# Side-chain recognition between a nanobody and a DUF4391 protein

The target is a DUF4391 domain-containing protein from Bacteroidota.

Target sequence: MTYFELPKSTIVNRFIPKNAFDDFTNSSQKKKFTDTIDKITWLNKLSKDTINLDGNDVKEIQIFEIKLKTKEKIQPLLNIIDKAIPYHIIFIVTFGEETYLSASKKHNHINNENTAVIDWNFISEWQHNTKKKISLNLKESIDFIFTDFCSQISGFQSKNIKEIIQKDSSKTKFKKQIEELEVKIKKEKQFNLKVEMNQKLKELKKEYKELK

Starting nanobody, numbered sequentially along the chain: QVQLVESGGGSVQAGGSLRLSCAASGNTSSIKIMGWFRQAPGKEREGVAALVIAFGWPYYADSVKGRFTVSLDNAKNTVYLQMNSLKPEDTALYYCAAREKSTFGERGMFKNYDYWGQGTQVTVSA

All structures and changes in binding described here are computed predictions, and none has been checked by experiment.

## 1. F to M at position 55

The first candidate changes F to M at position 55, in CDR2 of the starting nanobody, which serves as the initial reference. F55 lies among target residues I16, F21, W42, F64 and I85, and its backbone hydrogen-bonds to target R14.

The substitution is predicted to be tolerated, with no clear gain, so the reference stands. Methionine keeps the backbone bond and the contacts with target I16 and F21 but loses the others. A flexible hydrophobic chain apparently fills enough of this site to stand in for the ring.

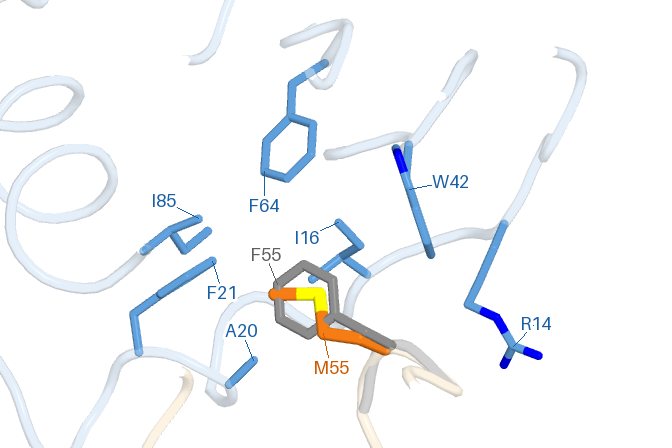
F to M at position 55, with the old side chain in gray, the new one in orange and target residues, including I16, F21, W42, F64 and I85, in blue. In every panel, a dashed line is a polar contact in that particular model; only those that persist from model to model count as bonds in the text.

## 2. S to D at position 102

In CDR3, the backbone of S102 hydrogen-bonds to target D23. This candidate changes S to D at position 102.

Predicted binding is far weaker, and serine stays. The variant cannot be placed reliably on the target, so its contacts are unknown. Repulsion between the new carboxylate and that of target D23 is a plausible cause.

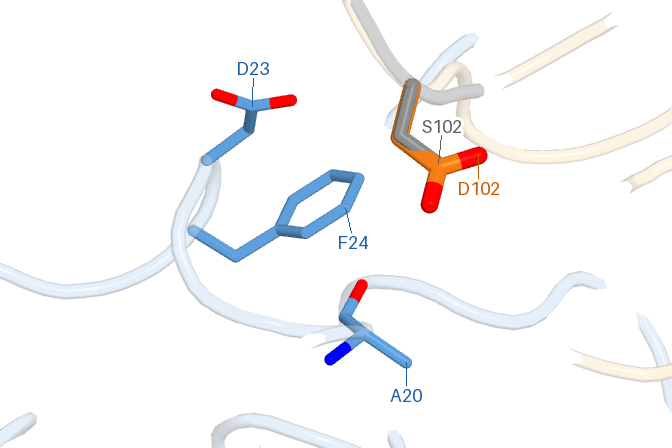
S to D at position 102, with the variant laid onto the reference pose beside target A20, D23 and F24.

## 3. T to Q at position 103

The substitution T to Q at position 103 replaces a short CDR3 residue that hydrogen-bonds to N114, in a target loop.

The calculation favors this candidate, and it becomes the reference. Q103 rests against target N114, which now forms hydrogen bonds with the backbone of binder E106 and R107. The salt bridge from binder K32 to target D23 is lost, as is the bond from binder F55 to target R14. The benefit may come from a better fit of the CDR3 backbone around target N114.

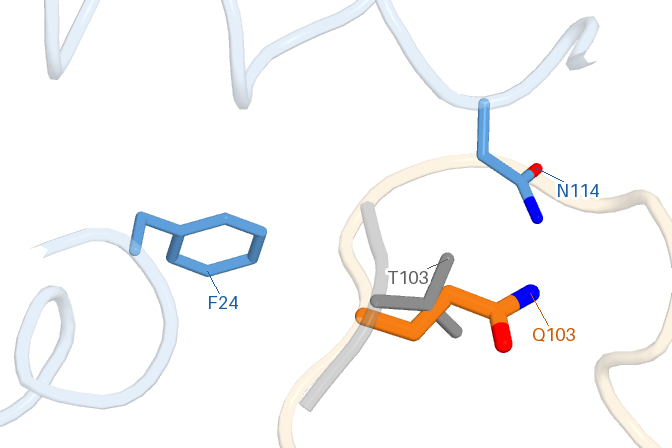
T to Q at position 103, with target F24 and N114.

## 4. K to Y at position 101

Binder K101, in CDR3, makes only a glancing contact with target D23. The candidate carries K to Y at position 101.

The modelled interaction gets much weaker, and the substitution is dropped. Tyrosine is just as marginally in touch with target D23, so the contacts do not explain the loss. Lysine may offer an electrostatic attraction that needs no close contact.

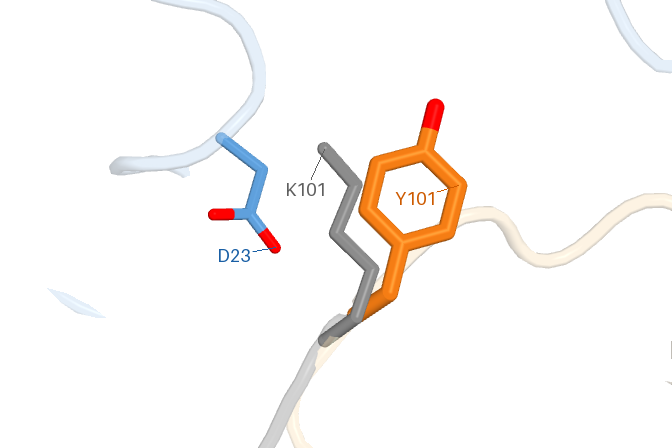
K to Y at position 101, beside target D23.

## 5. G to R at position 105

Changing G to R at position 105 adds a long side chain to CDR3, where glycine only grazes target P86 and N114.

Predicted affinity is higher, making this the new reference. R105 hydrogen-bonds to the backbone of target K83, A84 and N114 and lies against P86, N114 and T115. Binder S102 gains hydrogen bonds to target D23 and the A20 backbone, along with contact with F24. Meanwhile, target N114 loses its packing with binder Q103 and its bonds to binder E106 and R107. Arginine probably helps by spanning the space between the end of a target helix and a nearby loop, where backbone carbonyls can accept its hydrogen bonds.

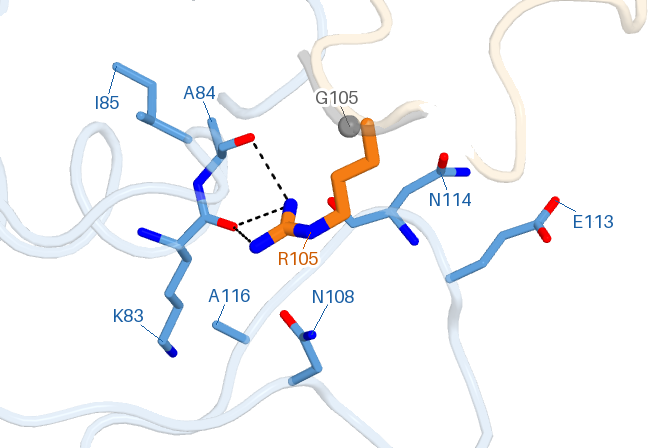
G to R at position 105, with target residues including K83, A84, I85 and N114.

## 6. K to Y at position 101, alongside R105

The substitution K to Y at position 101 is now made in the updated reference, where the lysine sits against target D23.

It is predicted to be damaging, and lysine is retained. Tyrosine also contacts target D23. Binder R105 gains a bond to the backbone of target I85, while binder Q103 loses the hydrogen bond it makes to target N114 in the reference. Both tyrosine results suggest that a positive charge is useful near the target's aspartate.

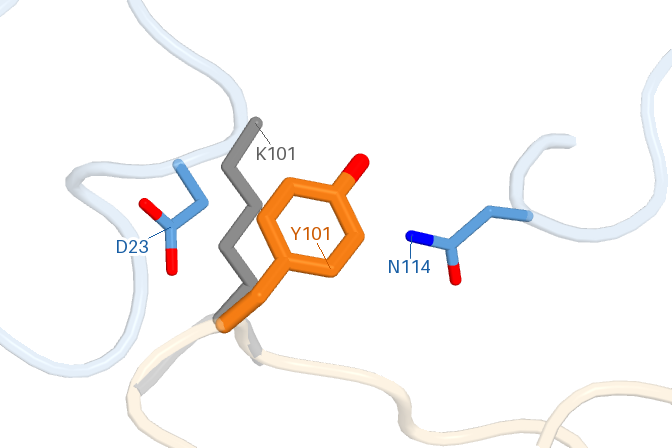
K to Y at position 101, with target D23 and N114.

## 7. R to F at position 105

This candidate changes R to F at position 105. The arginine bonds to the backbone of target K83, A84 and N114 and leans on P86, N114 and T115.

Predicted binding is essentially unchanged, and the reference keeps arginine. Phenylalanine forms none of those hydrogen bonds, but it covers target A84, I85 and P86 and the stretch from E113 to A116. Broad packing by a flat ring seems to compensate for the lost polar interactions.

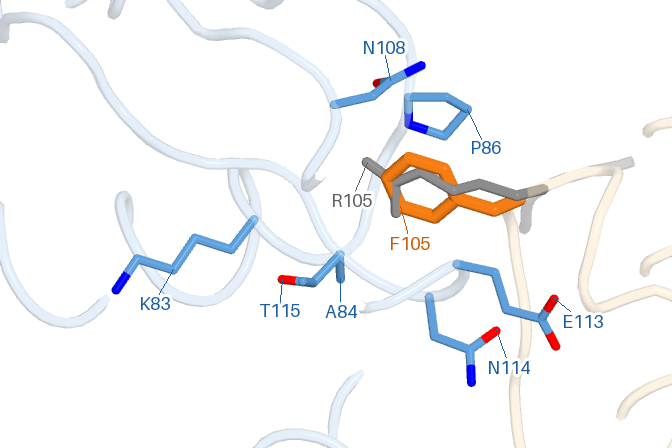
R to F at position 105, with target residues including A84, P86, E113, N114 and T115.

## 8. G to A at position 108

Binder G108, in CDR3, has no persistent contact with the target. Changing G to A at position 108 adds a methyl group.

The calculation shows no clear preference, so glycine remains. Alanine only brushes target N114, probably too lightly to matter.

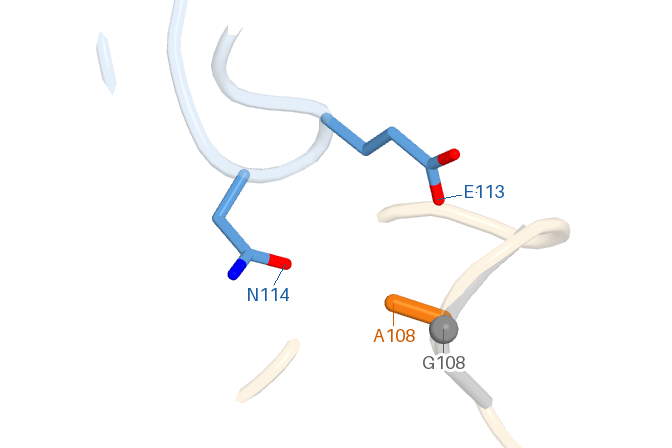
G to A at position 108, near target E113 and N114.

## 9. S to L at position 102

In the current reference, binder S102 hydrogen-bonds to the backbone of target A20, bonds to D23 through both its side chain and its backbone, and nestles against D23 and F24. The substitution is S to L at position 102.

Predicted affinity is much lower, and the candidate is set aside. Leucine keeps the backbone bond to target D23 and the contact with F24, and binder F104 gains contact with target P86. The other hydrogen bonds of serine disappear. A bulky nonpolar group likely crowds polar atoms here without offering them a partner.

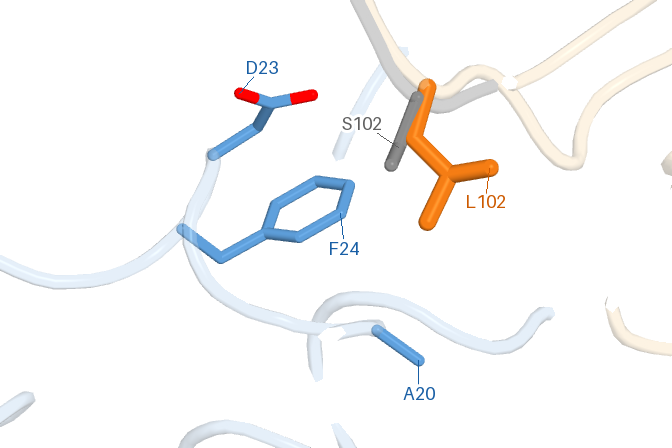
S to L at position 102, with target A20, D23 and F24.

## 10. S to R at position 102

Next comes S to R at position 102, replacing the same serine amid target A20, D23 and F24.

The calculation strongly disfavors it, leaving the reference as it is. Arginine nevertheless hydrogen-bonds to target N19 and A20 and keeps its backbone bond to D23. Elsewhere, binder F55 regains its bond to target R14 but loses contact with F21 and I85. Binder R105 trades its bond to target A84 for one to I85 and comes close to the like charge of target K106. Accommodating so long a side chain appears to cost more across the interface than its local bonds return.

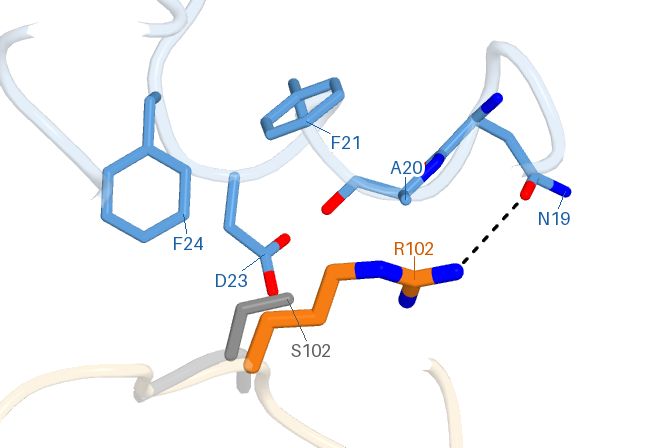
R to be compared with S in the substitution S to R at position 102, with target N19, A20, F21, D23 and F24.

## 11. R to L at position 105

The substitution R to L at position 105 replaces the arginine that links the backbone of target K83 and A84 with the loop around target N114.

This change is predicted to be severely damaging and is not kept. Leucine touches target P86, E113, N114 and T115, but makes no hydrogen bonds and loses contact with A84. Both arginine and phenylalanine engage target A84, which suggests that this position needs the reach to contact both sides of the site.

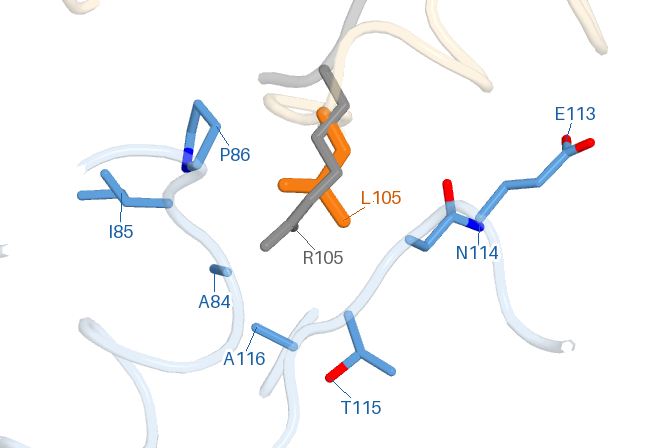
R to L at position 105, with target residues including A84, P86, E113, N114 and T115.

## 12. I to M at position 53

In CDR2, I53 meets target R14 through a backbone hydrogen bond. The candidate changes I to M at position 53.

The modelled interaction is about as strong as before, and isoleucine stays. Methionine makes the same bond, as might be expected of a contact that uses the main chain.

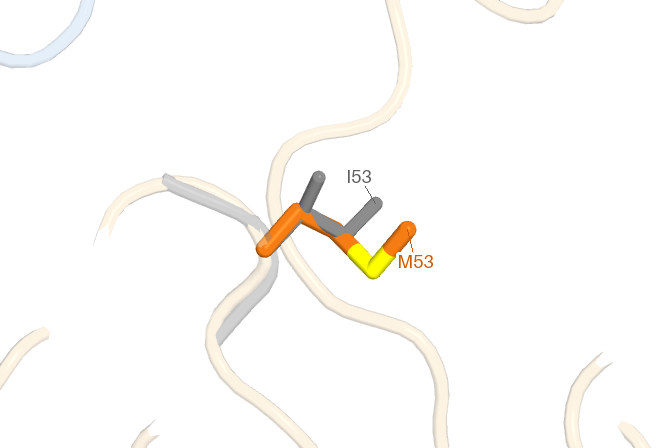
I to M at position 53, with no target residue near enough to be drawn.

## 13. A to F at position 54

Neighboring A54 in CDR2 also hydrogen-bonds to target R14 through its backbone. Here the substitution is A to F at position 54.

Predicted binding is weaker, so alanine is retained. F54 keeps the bond and adds contacts with target P17 and A20. Hydrogen bonds also appear from binder F55 to target R14 and from binder R105 to target I85 and N108. However, binder I53 loses its bond to target R14, binder F55 leaves target I85, and binder S102 loses its bond to target A20. The ring may win its contacts by displacing better ones.

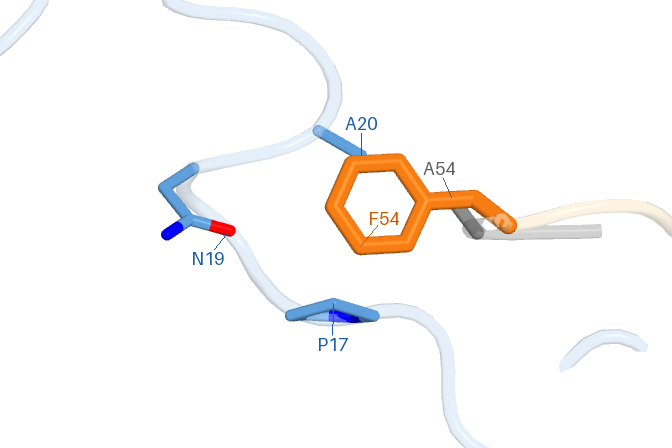
A to F at position 54, with target P17, N19 and A20.

## 14. W to Y at position 57

The indole of W57, in CDR2, lies against target W42, I85 and Y87. This candidate has W to Y at position 57.

The substitution is disfavored by the calculation and is not carried forward. Tyrosine keeps contact with target W42 and Y87 and adds a hydrogen bond to E60, but no longer reaches I85. The new bond apparently does not make up for the smaller aromatic surface.

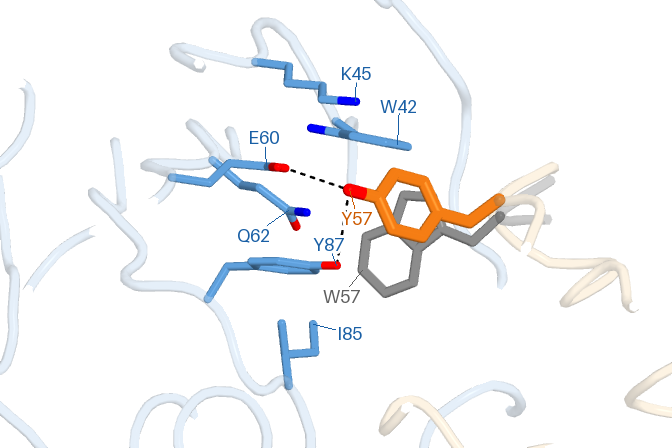
W to Y at position 57, with target residues including W42, E60, I85 and Y87.

## 15. W to F at position 57

Changing W to F at position 57 puts a plain phenyl ring where tryptophan meets target W42, I85 and Y87.

Predicted affinity is far lower, and tryptophan remains. Phenylalanine touches only target W42. Backbone bonding to target R14 shifts from binder I53 and A54 to F55, and binder S102 loses its bond to target A20. From tryptophan to tyrosine to phenylalanine, predicted binding falls as coverage of this hydrophobic patch shrinks, making lost packing the likely cause.

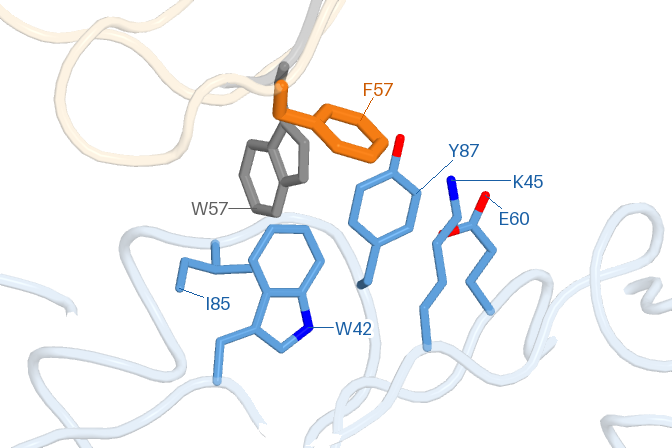
W to F at position 57, with target residues including W42, I85 and Y87.

## 16. S to N at position 102

The substitution S to N at position 102 exchanges a hydroxyl for an amide. The serine hydrogen-bonds to target A20 and D23 and fits against D23 and F24.

This is predicted to be advantageous, and the candidate becomes the reference. Asparagine keeps the bond to the backbone of target A20 and its own backbone bond to D23, but lacks serine's other contacts, so the contacts alone do not account for the gain. A compact, neutral amide may bond to target A20 with better geometry while avoiding the charge of aspartate, the nonpolar bulk of leucine and the length of arginine.

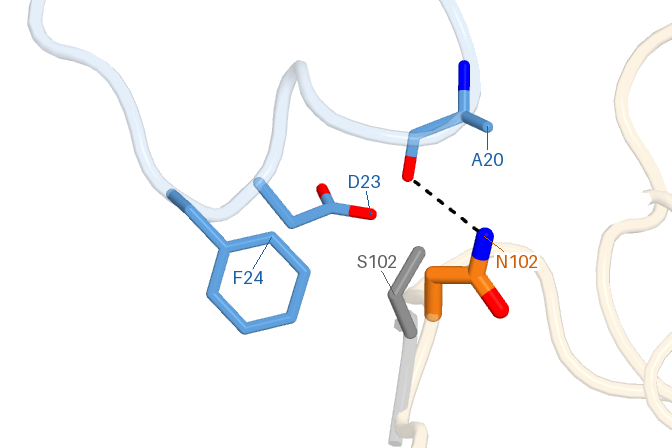
S to N at position 102, with target A20, D23 and F24.

## 17. F to M at position 104

In CDR3, F104 bridges target F21 and F24 on one side and A84 and I85 on the other. The candidate changes F to M at position 104.

The modelled interaction gets weaker, and phenylalanine is kept. Methionine holds on to target A84 and I85 but loses both aromatic partners. Other contacts rearrange: for example, binder R105 bonds to the backbone of target I85 instead of N114, and binder I53 and A54 lose contacts with target R14 and P17, respectively. The ring is probably needed to span this site.

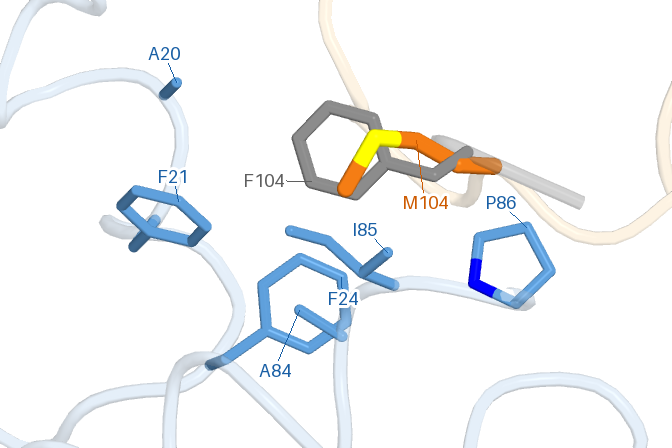
F to M at position 104, with target residues including F21, F24, A84 and I85.

## The resulting design

The best design is candidate 16, which combines S to N at position 102, T to Q at position 103 and G to R at position 105. Its predicted binding is far stronger than that of the starting nanobody, and its interface is modelled with confidence.

Final sequence: QVQLVESGGGSVQAGGSLRLSCAASGNTSSIKIMGWFRQAPGKEREGVAALVIAFGWPYYADSVKGRFTVSLDNAKNTVYLQMNSLKPEDTALYYCAAREKNQFRERGMFKNYDYWGQGTQVTVSA

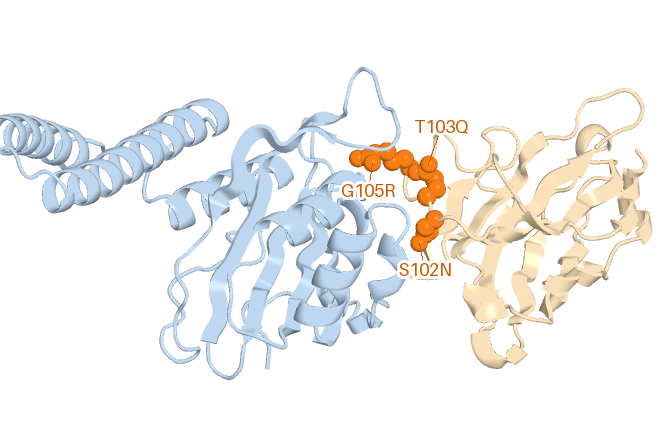
The final complex, with the target in pale blue, the binder in pale orange and the side chains that differ from the start as orange spheres.

## What the target wants from a binder

The predictions favor a hydrophobic core built from binder positions 55, 57 and 104, covering the target surface around F21, F24, W42, I85 and Y87. Tryptophan is preferred over smaller rings at 57, and phenylalanine over methionine at 104, whereas 55 accepts either phenylalanine or methionine. Beside this core, binder positions 53 and 54 hold target R14 through their backbone, with isoleucine or methionine tolerated at 53 and the small alanine preferred at 54.

In CDR3, the calculations favor lysine at 101 near target D23, a compact, neutral hydrogen-bond donor such as asparagine at 102, and glutamine at 103 beside target N114. Position 105 does best with a large side chain that reaches from target A84 to the N114 loop, through either arginine's hydrogen bonds or phenylalanine's packing. Position 108 accepts glycine or alanine.

The predictions argue against tyrosine at 101, charged or bulky nonpolar residues at 102, leucine at 105 and a large ring at 54. They also caution against judging a substitution by its own new contacts, since these can come at the expense of the fit elsewhere.